A tryptophan on a strand stood out in the otherwise largely helical binding site of the target, a bacterial plasmid stabilization protein.

Target sequence: MKIHWTRVANQNLKHIEKYLSQENPIAAIDTILSIIQTVELLKQQPVMGRAGRVLNTRELIISGTPYIAPYRIKNKIIEIIRVFHSSMKWVDDVEGEEACFKAVRIEHKIKK

Starting minibinder, 83 residues: MESRKERRDRIEAEKFRRIVKFVMDQFRANGLNEYDEKAAERYLGGKQYDTVDELLAGRTLQEKIEIALGFLRVFIEYLEEQN

A model of the two together, with the target as the first chain:
Amino acid sequence: MKIHWTRVANQNLKHIEKYLSQENPIAAIDTILSIIQTVELLKQQPVMGRAGRVLNTRELIISGTPYIAPYRIKNKIIEIIRVFHSSMKWVDDVEGEEACFKAVRIEHKIKK
Amino acid sequence: MESRKERRDRIEAEKFRRIVKFVMDQFRANGLNEYDEKAAERYLGGKQYDTVDELLAGRTLQEKIEIALGFLRVFIEYLEEQN
Repeated sequence: MKIHWTRVANQNLKHIEKYLSQENPIAAIDTILSIIQTVELLKQQPVMGRAGRVLNTRELIISGTPYIAPYRIKNKIIEIIRVFHSSMKWVDDVEGEEACFKAVRIEHKIKK
Repeated sequence: MESRKERRDRIEAEKFRRIVKFVMDQFRANGLNEYDEKAAERYLGGKQYDTVDELLAGRTLQEKIEIALGFLRVFIEYLEEQN
């Protein structure tokens, strides 16, 4: 299977690299390498990620980092949809590419 | 006897070696000579090397960090251009 990085996922990688390298270039290198190498494992194990929060997606946990990579498999292509920090809430945003990854904290209300 | 600083520097130098090697292996395994050339032009003064060890030989820690980040950025650019 082939890996395809969406435009948004590539922007996520650039942002993570730039953000981390400003404070710690070594951490940036380690983190980006971990993301890329873990994603590469999907070629051999396409279903290793957990069932995603969004229908027909899976979520790849990037071990040793706080990052998660939602992905989907279609037509023998593994599509990396986003790469985001696990403290953030992933939501689809159809209005704009740059606005779609802002963290949203939702207080949990017990309905029972 | 290896000092605490010497151990830290050795561990960090190995990290930079691994990222540069990973990127070089990706470009060479996929026949992507143009990205090898970009990395060389931008970060190595236009010189290409056969091995990562030759590439990093004699460089300071600061130079190795810059090269590793540079190679990583060229790799991300390659991923973007596959779209």

The binder met the target's helices with its own first and fourth helices, and its C-terminal end reached the strand bearing the target's Trp5. All structures and binding outcomes described here were computed, not measured. Every mutation was made in the binder, and each variant was built on and compared with the current lead, initially the starting design.

## Variant 1: position 26

With p.Gln26Phe, the binder was predicted to engage the target better. Neither the glutamine nor the phenylalanine at this helix 1 position held a steady target contact. The binder's distant Asn83 gained packing against the target's Arg7, but the contacts did not readily explain the improvement. The mutation was carried forward.

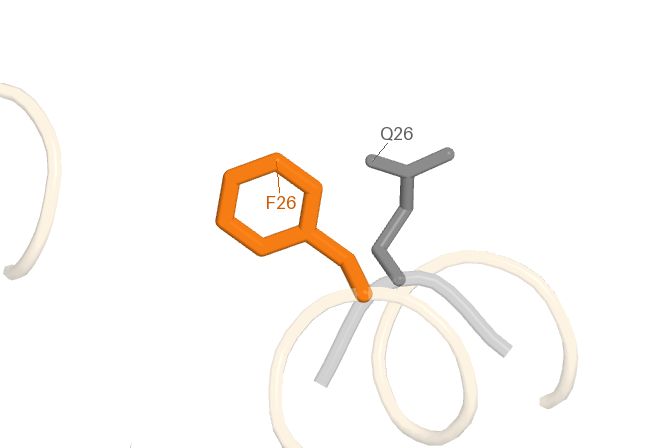
The p.Gln26Phe site, with the old side chain gray and the new one orange; target residues, blue in close-ups, are too distant to appear here. Here and below, any dashes link polar atoms that lie close in one sampled model; the discussion ignores those that don't recur across predictions.

## Variant 2: position 48

Introducing p.Gln48Val left predicted binding about the same. This loop position had no lasting contact with the target in either form, and the binder's Asn83 lost its packing against the target's Arg7 at no evident cost. The current lead kept Gln48.

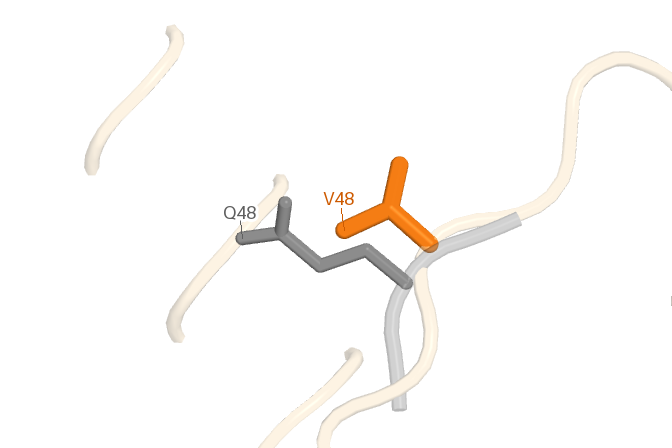
The p.Gln48Val site, with no target residue near enough to be drawn.

## Variant 3: positions 22 and 80

In the variant combining p.Phe22Ile and p.Glu80Arg, predicted recognition was far poorer than in the current lead. Phe22 in helix 1 had rested on the target's Ile36, while Glu80 in helix 4 had touched the target's Asn10 and formed a salt bridge with its Lys14. The variant could not be placed reliably on the target. A smaller hydrophobic group, a positive charge facing lysine, or both may have been responsible, and neither mutation was kept.

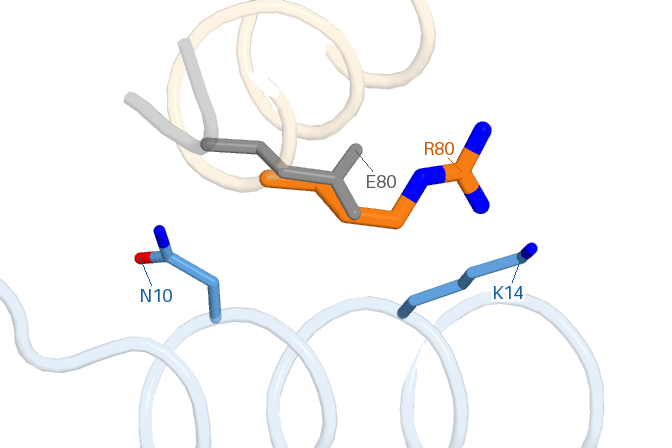
The p.Glu80Arg mutation beside the target's Asn10 and Lys14.

## Variant 4: positions 73 and 75

Once the binder took on p.Arg73Glu and p.Phe75Leu, its modelled engagement was severely impaired. In helix 4, Arg73 had formed a salt bridge with the target's Glu17, and Phe75 had lain against the target's Ile36. No dependable bound arrangement emerged, and the pair was discarded. Repulsion between two glutamates and loss of the aromatic surface were both plausible causes, but their effects could not be separated.

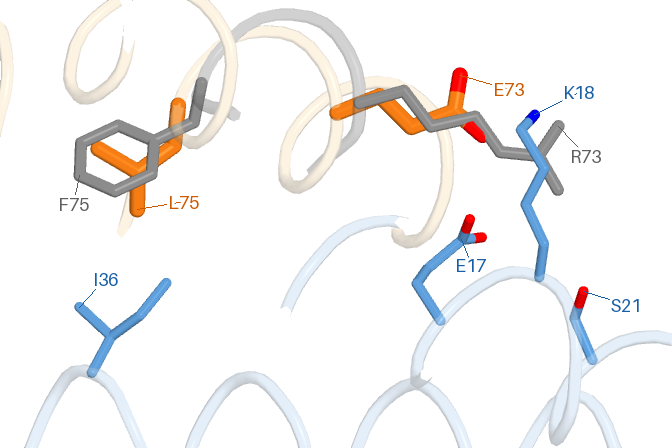
The p.Arg73Glu and p.Phe75Leu mutations with the target's Glu17, Lys18, Ser21 and Ile36.

## Variant 5: positions 18 and 83

Introducing p.Arg18Thr and p.Asn83Met gave looser predicted binding. In helix 1, threonine preserved arginine's contact with the target's Leu33 but lost the hydrogen bond to its Gln37. The binder's terminal Asn83 had hydrogen-bonded to the target's His4 and the backbone of its Trp5 and Arg7, whereas methionine merely leaned on the target's Thr6 and Arg7. A backbone hydrogen bond to the target's Asn10 also shifted from the binder's Leu79 to Ile76. Lost polar bonds at either mutated site could account for the decline, and both mutations were dropped.

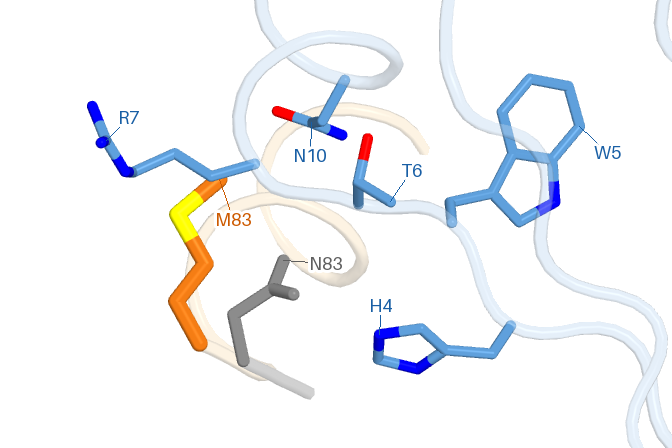
The p.Asn83Met mutation with the target's His4, Trp5, Thr6, Arg7 and Asn10.

## Variant 6: position 68

The p.Ala68Glu variant was predicted to recognize the target far less well than the current lead. Ala68 in helix 4 had fitted against the target's Ile29, which glutamate only grazed. The binder's Glu12 and Lys15 also lost their packing against the target's Ile26 and Asp30, respectively. A longer, charged side chain probably suited this close hydrophobic approach poorly, and alanine stayed.

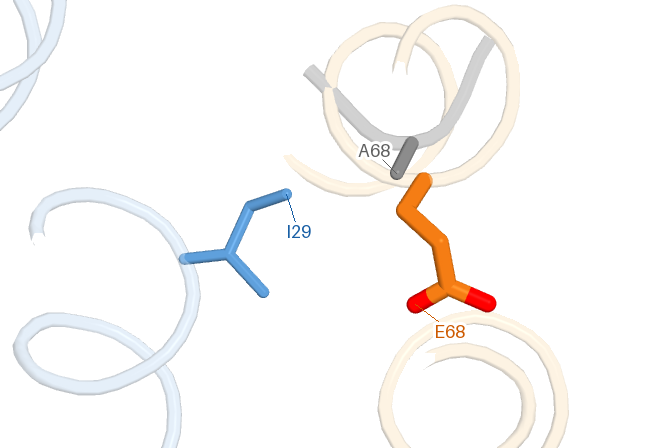
The p.Ala68Glu mutation next to the target's Ile29.

## Variant 7: positions 72 and 80

With p.Leu72Val and p.Glu80Tyr, both in helix 4, engagement was predicted to weaken. Valine still reached the target's Ile32, but tyrosine exchanged the contact with the target's Asn10 and the salt bridge to its Lys14 for packing against its Gln11. Elsewhere, the binder's Ile76 gained a contact, while Glu12 and Ala68 lost theirs. The missing charge pair was a reasonable suspect, although the shorter valine could also have mattered. The current lead was unchanged.

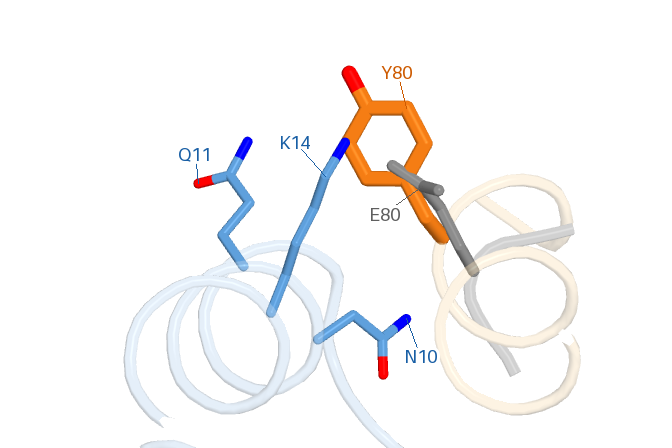
The p.Glu80Tyr mutation with the target's Asn10, Gln11 and Lys14.

## Variant 8: positions 16 and 38

Introducing p.Phe16Ala and p.Lys38Arg produced much tighter predicted binding. Phe16 in helix 1 had pressed against the target's Ile26 and Ile29, and alanine gave up those contacts. Position 38 in helix 2 had no steady target contact before or after. The binder's Phe22, however, gained packing against the target's Leu33. Removing a bulky ring may have let helix 1 settle more comfortably, though neither mutation was tested alone. Both entered the current lead.

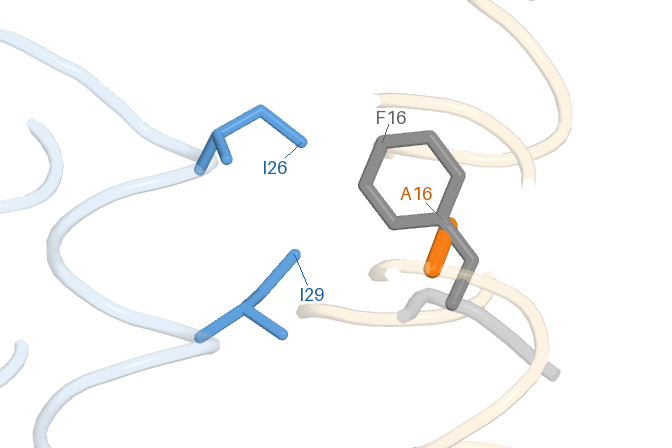
The p.Phe16Ala mutation with the target's Ile26 and Ile29.

## Variant 9: position 15

In the p.Lys15Arg variant, computed recognition was poorer than in the current lead. Both residues at this helix 1 position lay against the target's Asp30 and formed a salt bridge with it, so the contacts left the decline unexplained. Lysine was retained.

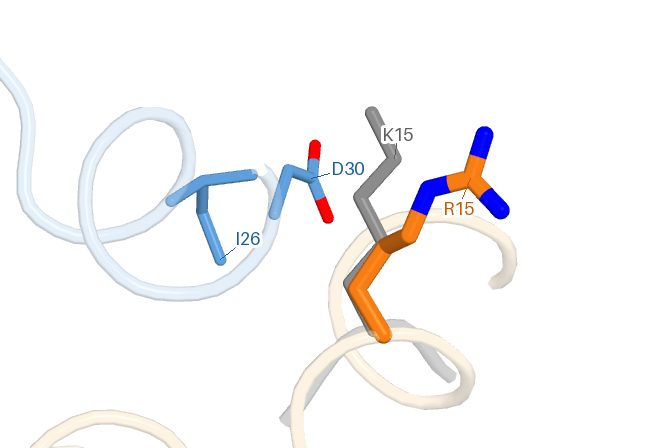
The p.Lys15Arg mutation near the target's Ile26 and Asp30.

## Variant 10: positions 69 and 80

A binder carrying p.Leu69Ser and p.Glu80Arg was predicted to engage the target far more weakly. Leu69 in helix 4 had covered the target's Pro25 and Ile29, which the small, polar serine scarcely reached. Arg80 kept contact with the target's Asn10 but could not replace the salt bridge to its Lys14. Either loss could have contributed, and the pair was set aside.

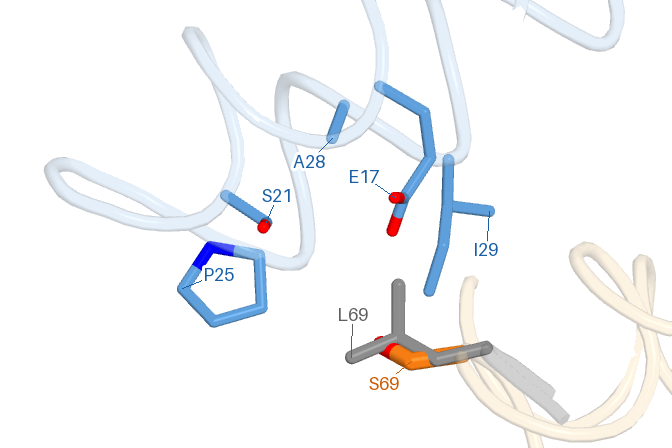
The p.Leu69Ser mutation with the target's Glu17, Ser21, Pro25, Ala28 and Ile29.

## Variant 11: position 69

Introducing p.Leu69Tyr led to much looser modelled binding. Tyrosine kept leucine's contacts, reached the target's Glu17 and Ser21, and hydrogen-bonded to the backbone of its Pro25. Meanwhile, the binder's Ala68 and Arg73 lost their packing against the target's Ile29 and Glu17, respectively. The larger ring seemed to gain its contacts at the expense of its neighbours' fit. Leucine remained.

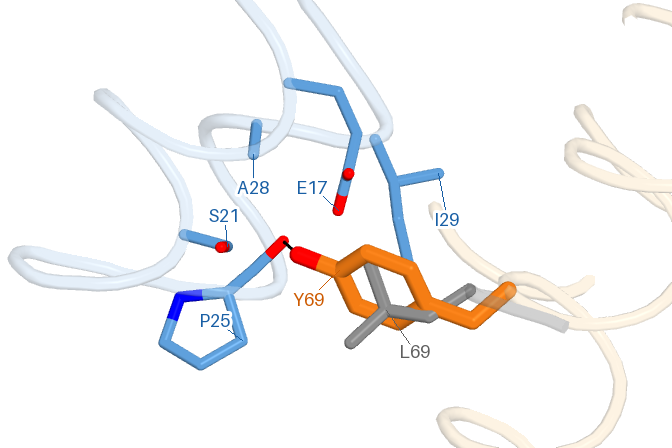
The p.Leu69Tyr mutation among the target's Glu17, Ser21, Pro25, Ala28 and Ile29.

## Variant 12: position 50

In the p.Asp50Glu variant, predicted recognition roughly equalled that of the current lead. The mutation preserved the charge of a loop residue that made no steady target contact in either form, consistent with the lack of effect. It was not adopted.

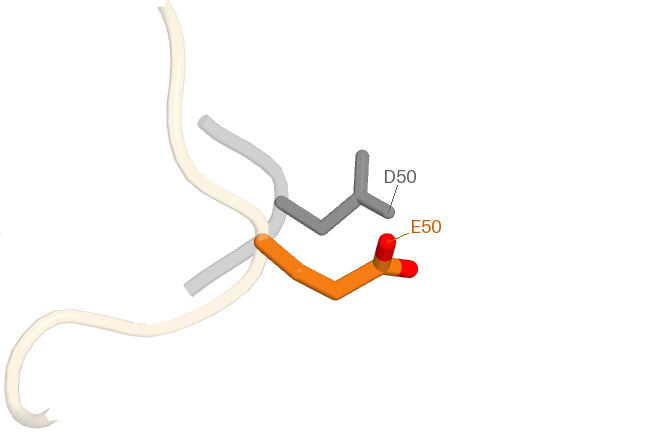
The p.Asp50Glu site, with no target residue close enough to show.

## Variant 13: position 80

When the binder took on p.Glu80Tyr alone, its predicted engagement fell sharply. Tyrosine still touched the target's Asn10, but the salt bridge to its Lys14 was gone. Together with the earlier replacements at this position, this suggested that the negative charge mattered and that packing could not stand in for it. Glu80 stayed.

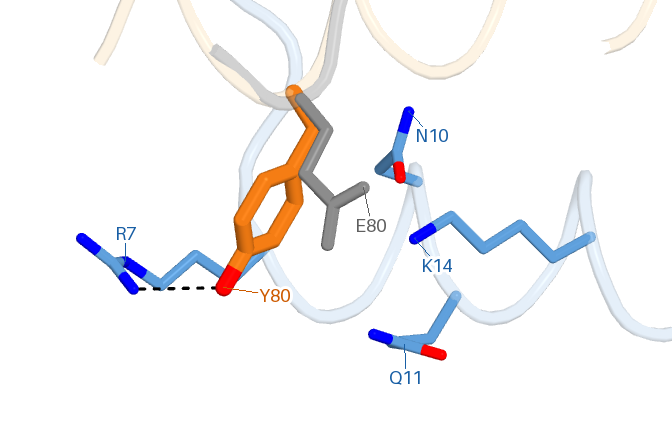
The p.Glu80Tyr mutation with the target's Arg7, Asn10, Gln11 and Lys14.

## Variant 14: position 65

Introducing p.Ile65Trp greatly loosened predicted binding. Ile65 in helix 4 had sat against the target's Ile26, whereas the tryptophan variant yielded no trustworthy model of the complex. The indole was probably too large for the space, although no new contacts were available to confirm this. The mutation was discarded.

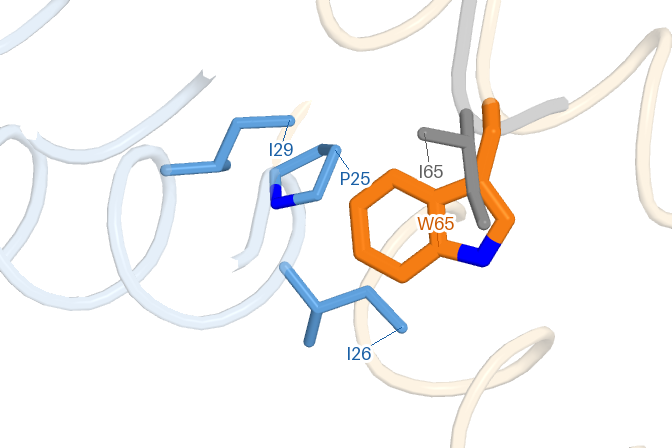
The p.Ile65Trp mutation beside the target's Pro25, Ile26 and Ile29.

## Variant 15: position 22

In the p.Phe22Gln variant, modelled recognition fell below that of the current lead. The phenyl ring had spanned the target's Leu33, Ile36 and Gln37, while glutamine offered only a hydrogen bond to the last of these. Helix 4 gained some contacts and lost the one made by Ala68. The new polar bond apparently did not repay the lost hydrophobic cover, and Phe22 was kept.

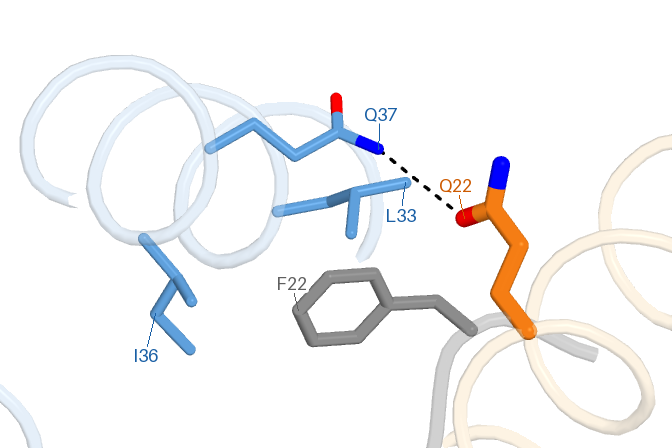
The p.Phe22Gln mutation with the target's Leu33, Ile36 and Gln37.

## Variant 16: position 19

With p.Ile19Ala, the binder's predicted engagement was enhanced. Ile19 in helix 1 had rested on the target's Ile29 and Leu33, which alanine only brushed. In exchange, the binder's Ile65 and Leu72 gained contact with the target's Ile29, and Leu69 with the target's Ser21. Less bulk on helix 1 may have allowed helix 4 to seat more closely. The mutation was carried forward.

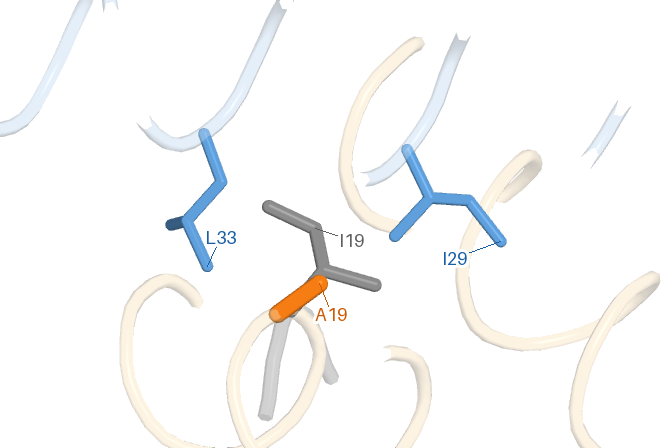
The p.Ile19Ala mutation near the target's Ile29 and Leu33.

## Variant 17: position 65

Introducing p.Ile65Leu held predicted binding about steady. Leucine kept the contact with the target's Ile29 and lost that with its Ile26, which the binder's Lys15 picked up. An aliphatic side chain of the same size appeared acceptable where tryptophan had not been. The current lead retained isoleucine.

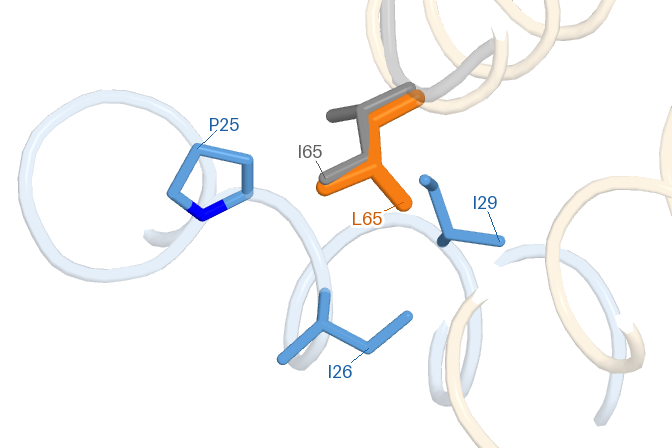
The p.Ile65Leu mutation with the target's Pro25, Ile26 and Ile29.

## What the predictions favored

The best design combined p.Phe16Ala, p.Ile19Ala, p.Gln26Phe and p.Lys38Arg. It was predicted to bind far better than the starting design, through a confidently modelled interface in which the binder's Phe26 now lay against the target's Glu40.

Final sequence: MESRKERRDRIEAEKARRAVKFVMDFFRANGLNEYDERAAERYLGGKQYDTVDELLAGRTLQEKIEIALGFLRVFIEYLEEQN

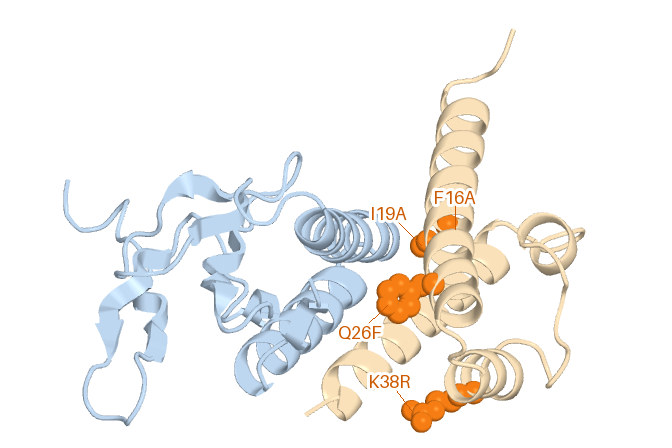
The whole final complex, with the target pale blue, the binder pale orange and the side chains that differ from the start as orange spheres.

The predictions favored a closely fitted hydrophobic face over the target's Pro25, Ile26, Ile29, Ile32, Leu33 and Ile36. On the binder, this meant phenylalanine at 22, isoleucine or leucine at 65, alanine at 68 and leucine at 69. Leu72, Phe75, Ile76 and Leu79 extended that face, though none was tested alone. Phenylalanine was preferred at 26, and alanine at 19 and probably at 16.

Around this core, the favored design paired the binder's Lys15, Arg73 and Glu80 with the target's Asp30, Glu17 and Lys14, respectively, and used Asn83 to hydrogen-bond to the target's strand. The evidence for a required charge was clearest at 80, while at 15 lysine fared better than arginine. The predictions discouraged large aromatic rings at 65 and 69, glutamate at 68, a polar replacement at 22, and the breaking of complementary charge pairs.